# Side-chain changes in a nanobody against ribosomal protein L29

A helical surface that mixes hydrophobic and charged side chains poses a chemical problem: a binder must cover the greasy groups while leaving each charge with water or a partner. The site considered here, on 50S ribosomal protein L29 from Kanagawavirus, was such a surface, bordered by a loop near the N-terminus.

Target sequence: MQYLTEKQLRNLSVESLDEIRREVGTSIGSAKHSFEQNGAKADYVHQRLLEKYLTKVKAVLTAKRNVLNQ

Starting nanobody: EVQLVESGGGLVQPGGSLRLSCAASGFTLNTYYSSWVRQAPGKGLEWVAVIMPPADVTDYVDSVKGRFTISRDNAKKSLYLQMNSLRAEDTAVYYCARSEIYPKLFDFDPAVRGQGTLVTVSS

Predicted complex (target, then binder):
Amino acid sequence: MQYLTEKQLRNLSVESLDEIRREVGTSIGSAKHSFEQNGAKADYVHQRLLEKYLTKVKAVLTAKRNVLNQ
Amino acid sequence: EVQLVESGGGLVQPGGSLRLSCAASGFTLNTYYSSWVRQAPGKGLEWVAVIMPPADVTDYVDSVKGRFTISRDNAKKSLYLQMNSLRAEDTAVYYCARSEIYPKLFDFDPAVRGQGTLVTVSS
């Protein structure tokens, strides 16, 4: 999965952004599961990086939905 | 050829600040995760910070959160570590490294790590 800049995210449709949100959520779940099985620091740090990326994706999605509802 | 050259280390008093730089060549910072790692005297390598391109999300070891900031400039092929509120326990040789992609984020190959820059925090 490619981790897009905020500018690139803003150029996507609401539908595409929502798909990215779900894909990132799935990846977070996979990293969490792997950490629970093995305790590897790489899984923990990867999960935290993905959570920060998800926050960016959600912020853009929310902003875009608010504009479209006006 | 991959080359990484650290600079900006020195002697600083506790509470002081330093900015480390890393000049990278032979690869693109926009593709690989990049990290700062450090080695205190007589100790092993400790991961300090990582940046994930191109979104530039970052993470840090707990002991430096709120004090250190990793950043990059792809056009200048440079990686930076801004270190504020330095403490004696931050004394170490600091290395920049090209990190492997997940799940091998912390497999720091010496061939893709610089020579280091010494930071000494002492009264």

All structures and binding effects described here were model predictions, and experiments might show something different. Residues are numbered sequentially along each chain, without an antibody numbering scheme. Each mutant was built on, and compared with, the best design so far.

## Tyr102 to Ala

Tyr102, in the binder's CDR3 loop, lay against the target's Ala42, Asp43 and His46 and hydrogen-bonded to Asp43. The alanine mutant underperformed in silico and was dropped. It could not be placed reliably on the target, perhaps because a methyl group replaced neither the ring's surface nor its hydroxyl.

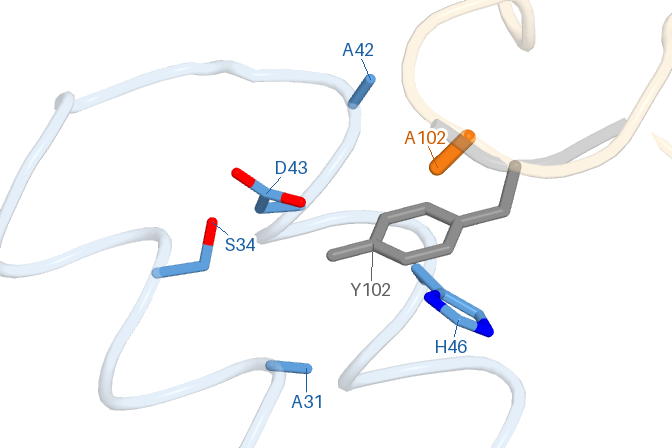
Tyr102 to Ala, with the old side chain in gray, the new one in orange and target residues, including Ala42, Asp43 and His46, in blue. Only one of the repeated predictions is pictured each time, with dashes for its possible hydrogen bonds; the discussion ignores those that don't recur across predictions.

## Val50 to Phe

In CDR2, Val50 touched the target's Leu49. Phenylalanine here was predicted to diminish binding greatly, so valine stayed. No dependable complex emerged, and a plausible reading is that the ring needed more room than the site offered.

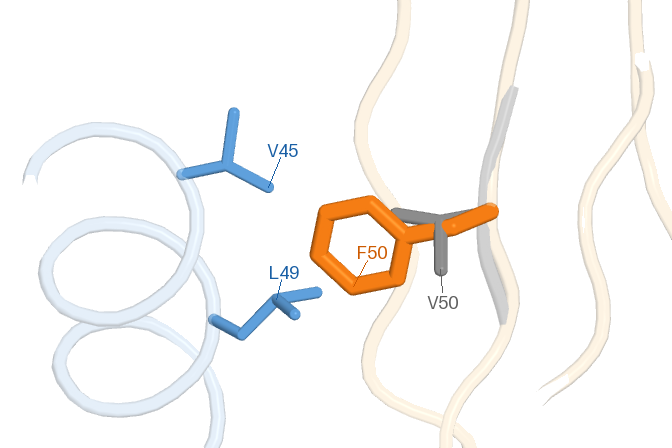
Val50 to Phe, overlaid on the earlier design's pose beside target Val45 and Leu49.

## Asp59 to Trp

The binder's Asp59 formed salt bridges with the target's Arg48 and Lys52. With tryptophan in its place, the design underperformed badly in silico and was set aside. Its binding geometry was uncertain, but exchanging a carboxylate for a bulky neutral ring probably deprived those positive charges of their partner.

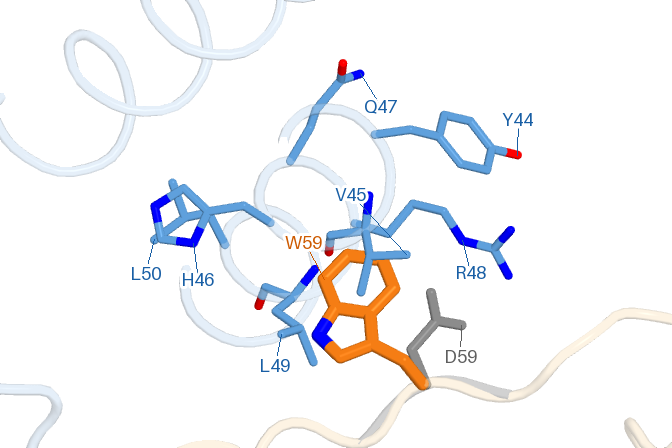
Asp59 to Trp, superimposed on the earlier pose, with target residues Tyr44 through Leu50.

## Val57 to Ile

Val57 of CDR2 nestled among the target's Leu49, Lys52, Tyr53 and Lys56. Isoleucine was predicted to diminish binding sharply and was not kept. The mutant had no well-defined placement, which suggested that this enclosed position could not absorb even one extra carbon.

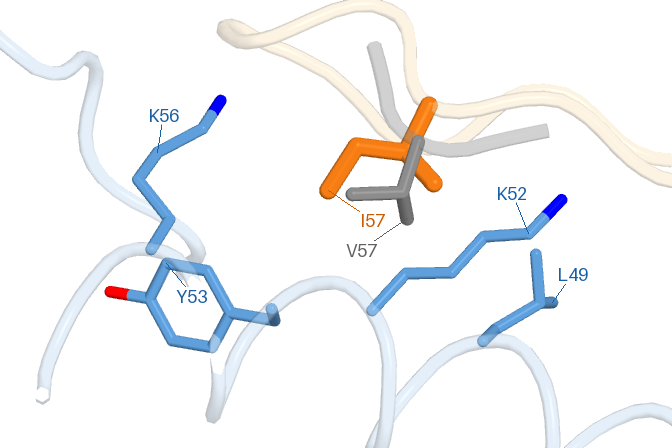
Val57 to Ile among target Leu49, Lys52, Tyr53 and Lys56.

## Val50 to Met

This change put a flexible, unbranched side chain where the binder's Val50 met target Leu49. The mutant underperformed by a wide margin in silico and was discarded. Its contacts could not be assigned with confidence; flexibility apparently did not make up for the added length.

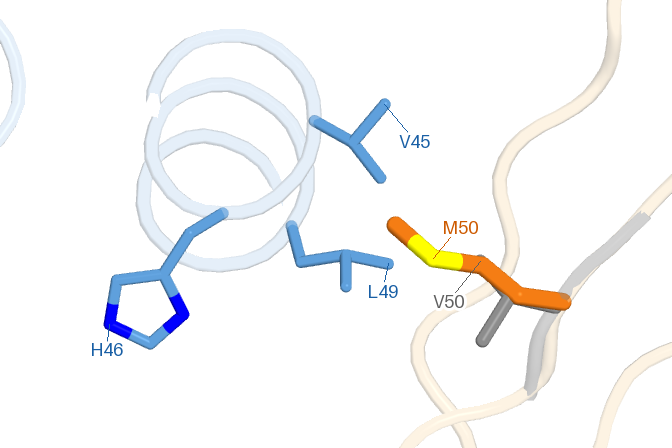
Val50 to Met, laid onto the earlier pose near target Val45, His46 and Leu49.

## Val50 to Tyr

Tyrosine brought a ring and a hydroxyl to the same contact with target Leu49. It was predicted to diminish binding severely, and valine was retained. Again no convincing bound arrangement appeared. Phenylalanine, methionine and tyrosine are all larger than valine, so crowding was the simplest shared explanation.

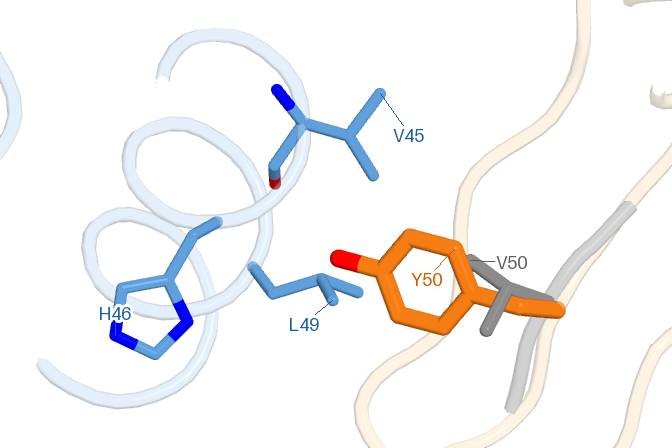
Val50 to Tyr, overlaid on the earlier pose with target Val45, His46 and Leu49.

## Phe106 to Tyr

Phe106 of CDR3 covered the target's Lys41, Ala42 and Val45. In silico, the tyrosine mutant underperformed heavily and was rejected. Its position on the target was unresolved. The added hydroxyl may have clashed, or been buried without a hydrogen-bond partner.

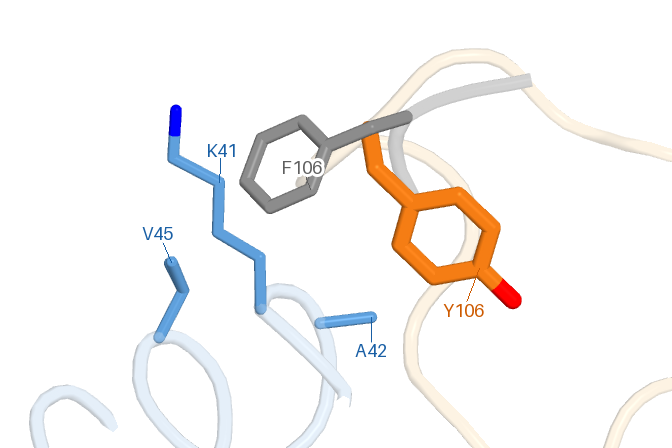
Phe106 to Tyr beside target Lys41, Ala42 and Val45.

## Met52 to Gly

The binder's Met52 reached both Tyr3 in the target's loop and Leu49 on its helix. Glycine was predicted to diminish binding greatly, so methionine remained. No trustworthy pose was obtained. Removing the side chain probably left a gap between those target residues and may also have loosened CDR2.

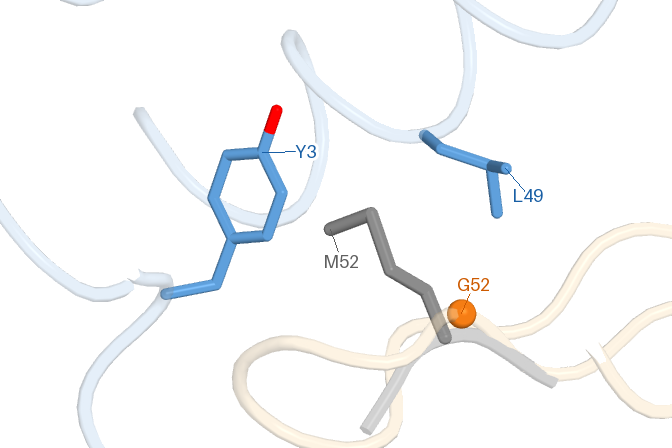
Met52 to Gly, superimposed on the earlier pose with target Tyr3 and Leu49.

## Leu105 to Ile

Leu105 of CDR3 rested on the target's Val45. The isoleucine mutant underperformed in silico and went no further. Its contacts remained uncertain, but because the residues are isomers, shape was a likelier cause than hydrophobicity: isoleucine branches closer to the backbone.

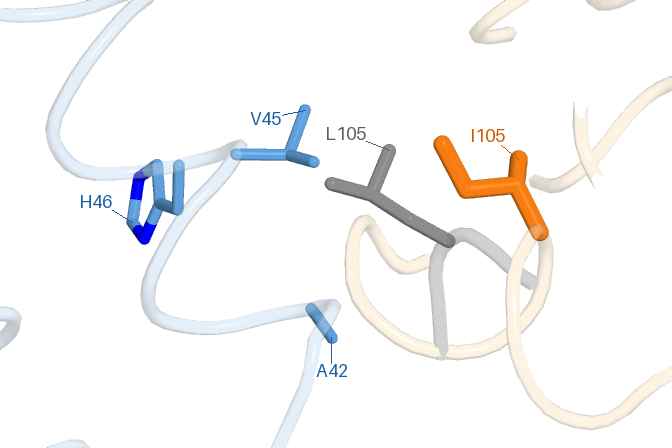
Leu105 to Ile near target Ala42, Val45 and His46.

## Thr58 to Phe

The binder's Thr58 hydrogen-bonded through its backbone to target Lys52. Phenylalanine was predicted to diminish binding, leaving the starting sequence as the best design so far. The mutant did not settle into a reliable pose. Phenylalanine has the same backbone groups, so the effect may have been indirect, through a shift in the local chain.

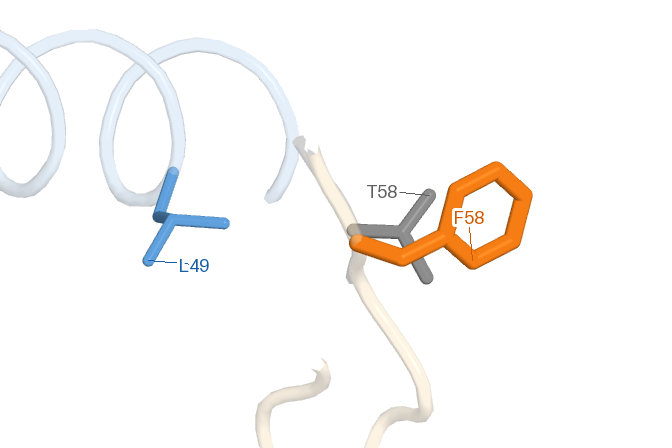
Thr58 to Phe, shown with target Leu49.

## Pro54 to Gly

Pro54 of CDR2 leaned on the target's Tyr3. The glycine mutant outperformed the starting design in silico and was carried forward.

Gly54 only grazed target Tyr3, Leu4 and Thr5, but the binder's Pro53 now lay against Tyr3, and its Tyr33 hydrogen-bonded to that residue. Meanwhile, binder Ala55 lost its backbone hydrogen bonds to target Tyr3 and Lys56, and binder Tyr102 lost its bond to Asp43. Proline restricts the backbone whereas glycine frees it, so the loop may have found a fit around Tyr3 that outweighed those losses.

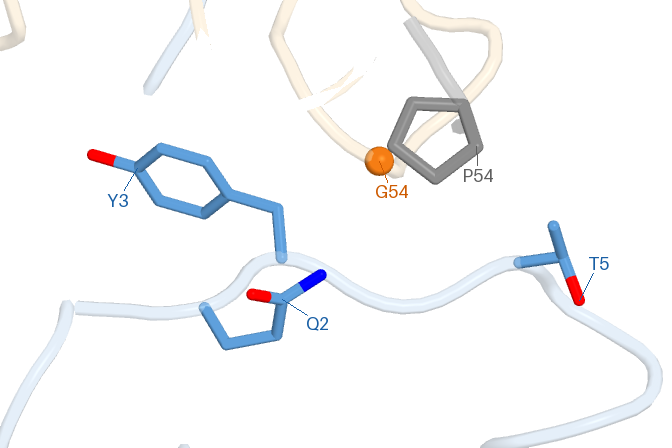
Pro54 to Gly beside target Gln2, Tyr3 and Thr5.

## Tyr102 to Asn

In the Gly54 design, the binder's Tyr102 no longer touched the target consistently. Asparagine left predicted binding about the same, and tyrosine was kept. Asn102 made no lasting contact either. The contrast with the earlier alanine mutant may reflect context, since that change had removed an engaged ring, although the replacements also differed.

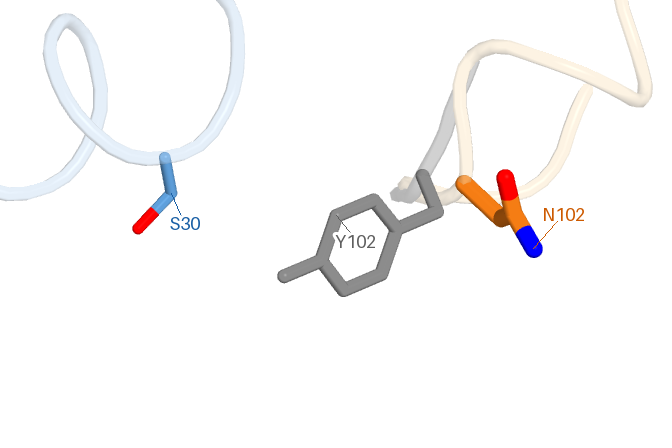
Tyr102 to Asn, shown with target Ser30.

## Phe106 to Ile

The binder's Phe106 still spanned target Lys41, Ala42 and Val45. Isoleucine was predicted to diminish binding and was not adopted. It reached only Val45, so lost coverage was the likely cost. Together with the tyrosine mutant, this suggested a preference for a broad, wholly nonpolar ring.

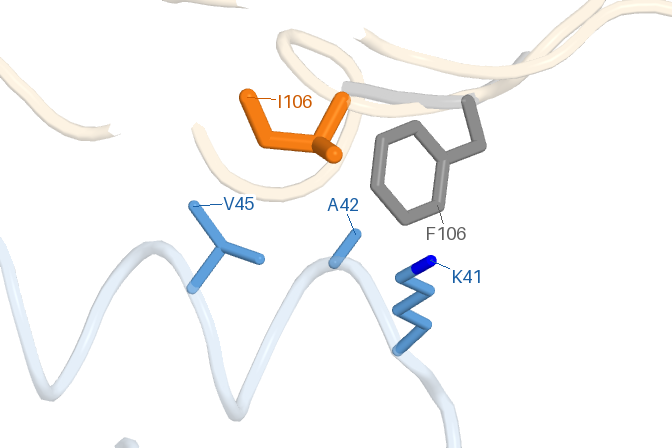
Phe106 to Ile with target Lys41, Ala42 and Val45.

## Ile101 to Tyr

Ile101 of CDR3 just brushed the target's His46. With tyrosine there, the mutant outperformed the best design so far in silico, and Tyr101 was kept alongside Gly54. The new ring had no persistent target contact, but its neighbor Tyr102 regained contact with target Asp43. An indirect effect on loop shape was therefore plausible.

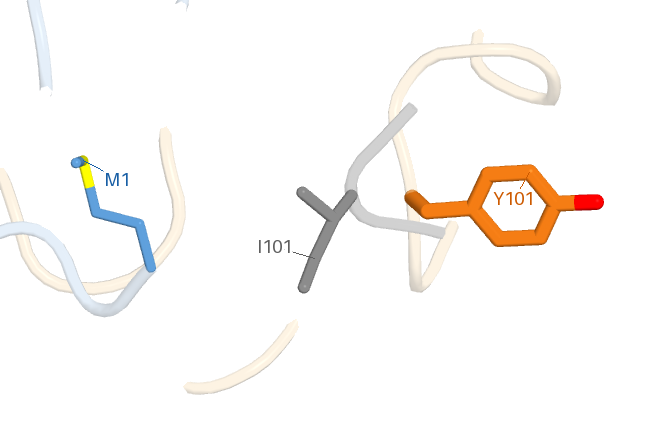
Ile101 to Tyr, shown with target Met1.

## Pro103 to Arg

Pro103 of CDR3 made only glancing contact with target Ala42. Arginine was predicted to boost binding and joined Gly54 and Tyr101.

Arg103 lightly touched the target's Ser34, Ala42 and Asp43. Binder Tyr102 recovered its contact with Ala42 and its hydrogen bond to Asp43, while framework Trp47 lost contact with target Lys41. A positive charge near Asp43 may have helped, though no salt bridge was seen. Removing proline could equally have let the loop seat Tyr102 better.

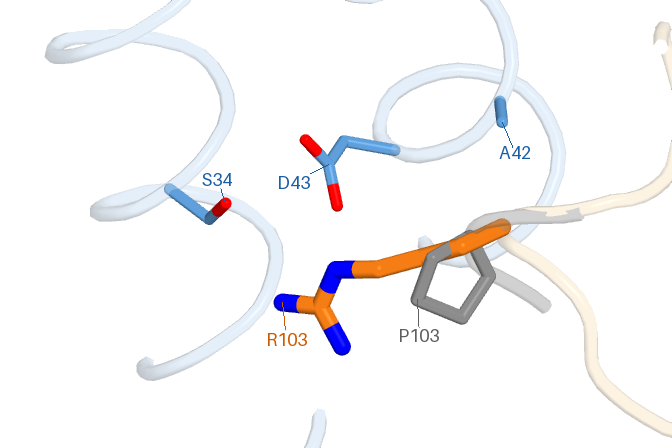
Pro103 to Arg near target Ser34, Ala42 and Asp43.

## Tyr101 to Ser

The binder's Tyr101 had no stable partner on the target. The serine mutant roughly matched the best design so far in silico, so tyrosine stayed. Ser101 likewise made no regular contact, and binder Tyr102 lost its hydrogen bond to target Asp43. Neither that bond nor a ring at position 101 seemed essential in this background.

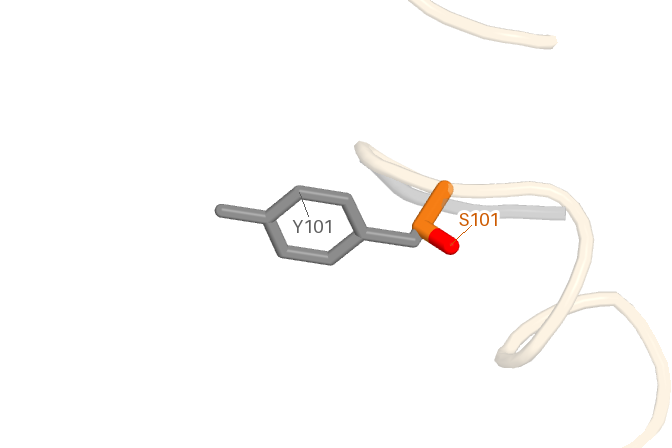
Tyr101 to Ser, with no target residue close enough to be drawn.

## The final design

The best design overall combined Pro54 to Gly, Ile101 to Tyr and Pro103 to Arg. It far outperformed the start in silico, and its interface was predicted with confidence.

Final sequence: EVQLVESGGGLVQPGGSLRLSCAASGFTLNTYYSSWVRQAPGKGLEWVAVIMPGADVTDYVDSVKGRFTISRDNAKKSLYLQMNSLRAEDTAVYYCARSEYYRKLFDFDPAVRGQGTLVTVSS

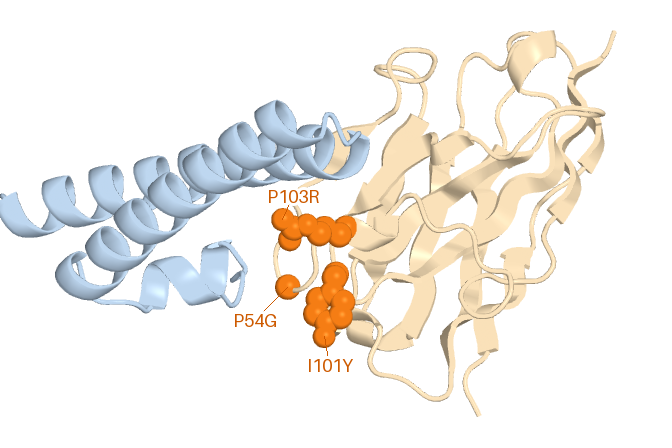
The whole final complex, with the target in pale blue, the binder in pale orange and side chains that differ from the start as orange spheres.

## What this target wants from a binder

The predictions favored a closely fitted hydrophobic center. The binder's Tyr33, Val50, Met52 and Val57 surrounded target Leu49, while its Trp47 and Phe106 covered target Val45. Small, branched valine suited positions 50 and 57, a long nonpolar side chain suited 52, and a plain aromatic ring suited 106.

Around that center, they favored a carboxylate at binder position 59 facing target Arg48 and Lys52, and threonine at 58, whose backbone bonded to Lys52. Binder Pro53 and Ala55 lay against target Tyr3. Tyrosine at 102 covered target Ala42, Asp43 and His46, though its value appeared to depend on context. At the edges, glycine at 54 and arginine at 103 were preferred to proline, and position 101 accepted tyrosine or serine, all with little direct contact.

The changes to avoid, by these predictions, were added bulk at 50, 57 or 58, a large neutral ring at 59, loss of the side chain at 52, isoleucine at 105, and a hydroxyl or a smaller side chain at 106.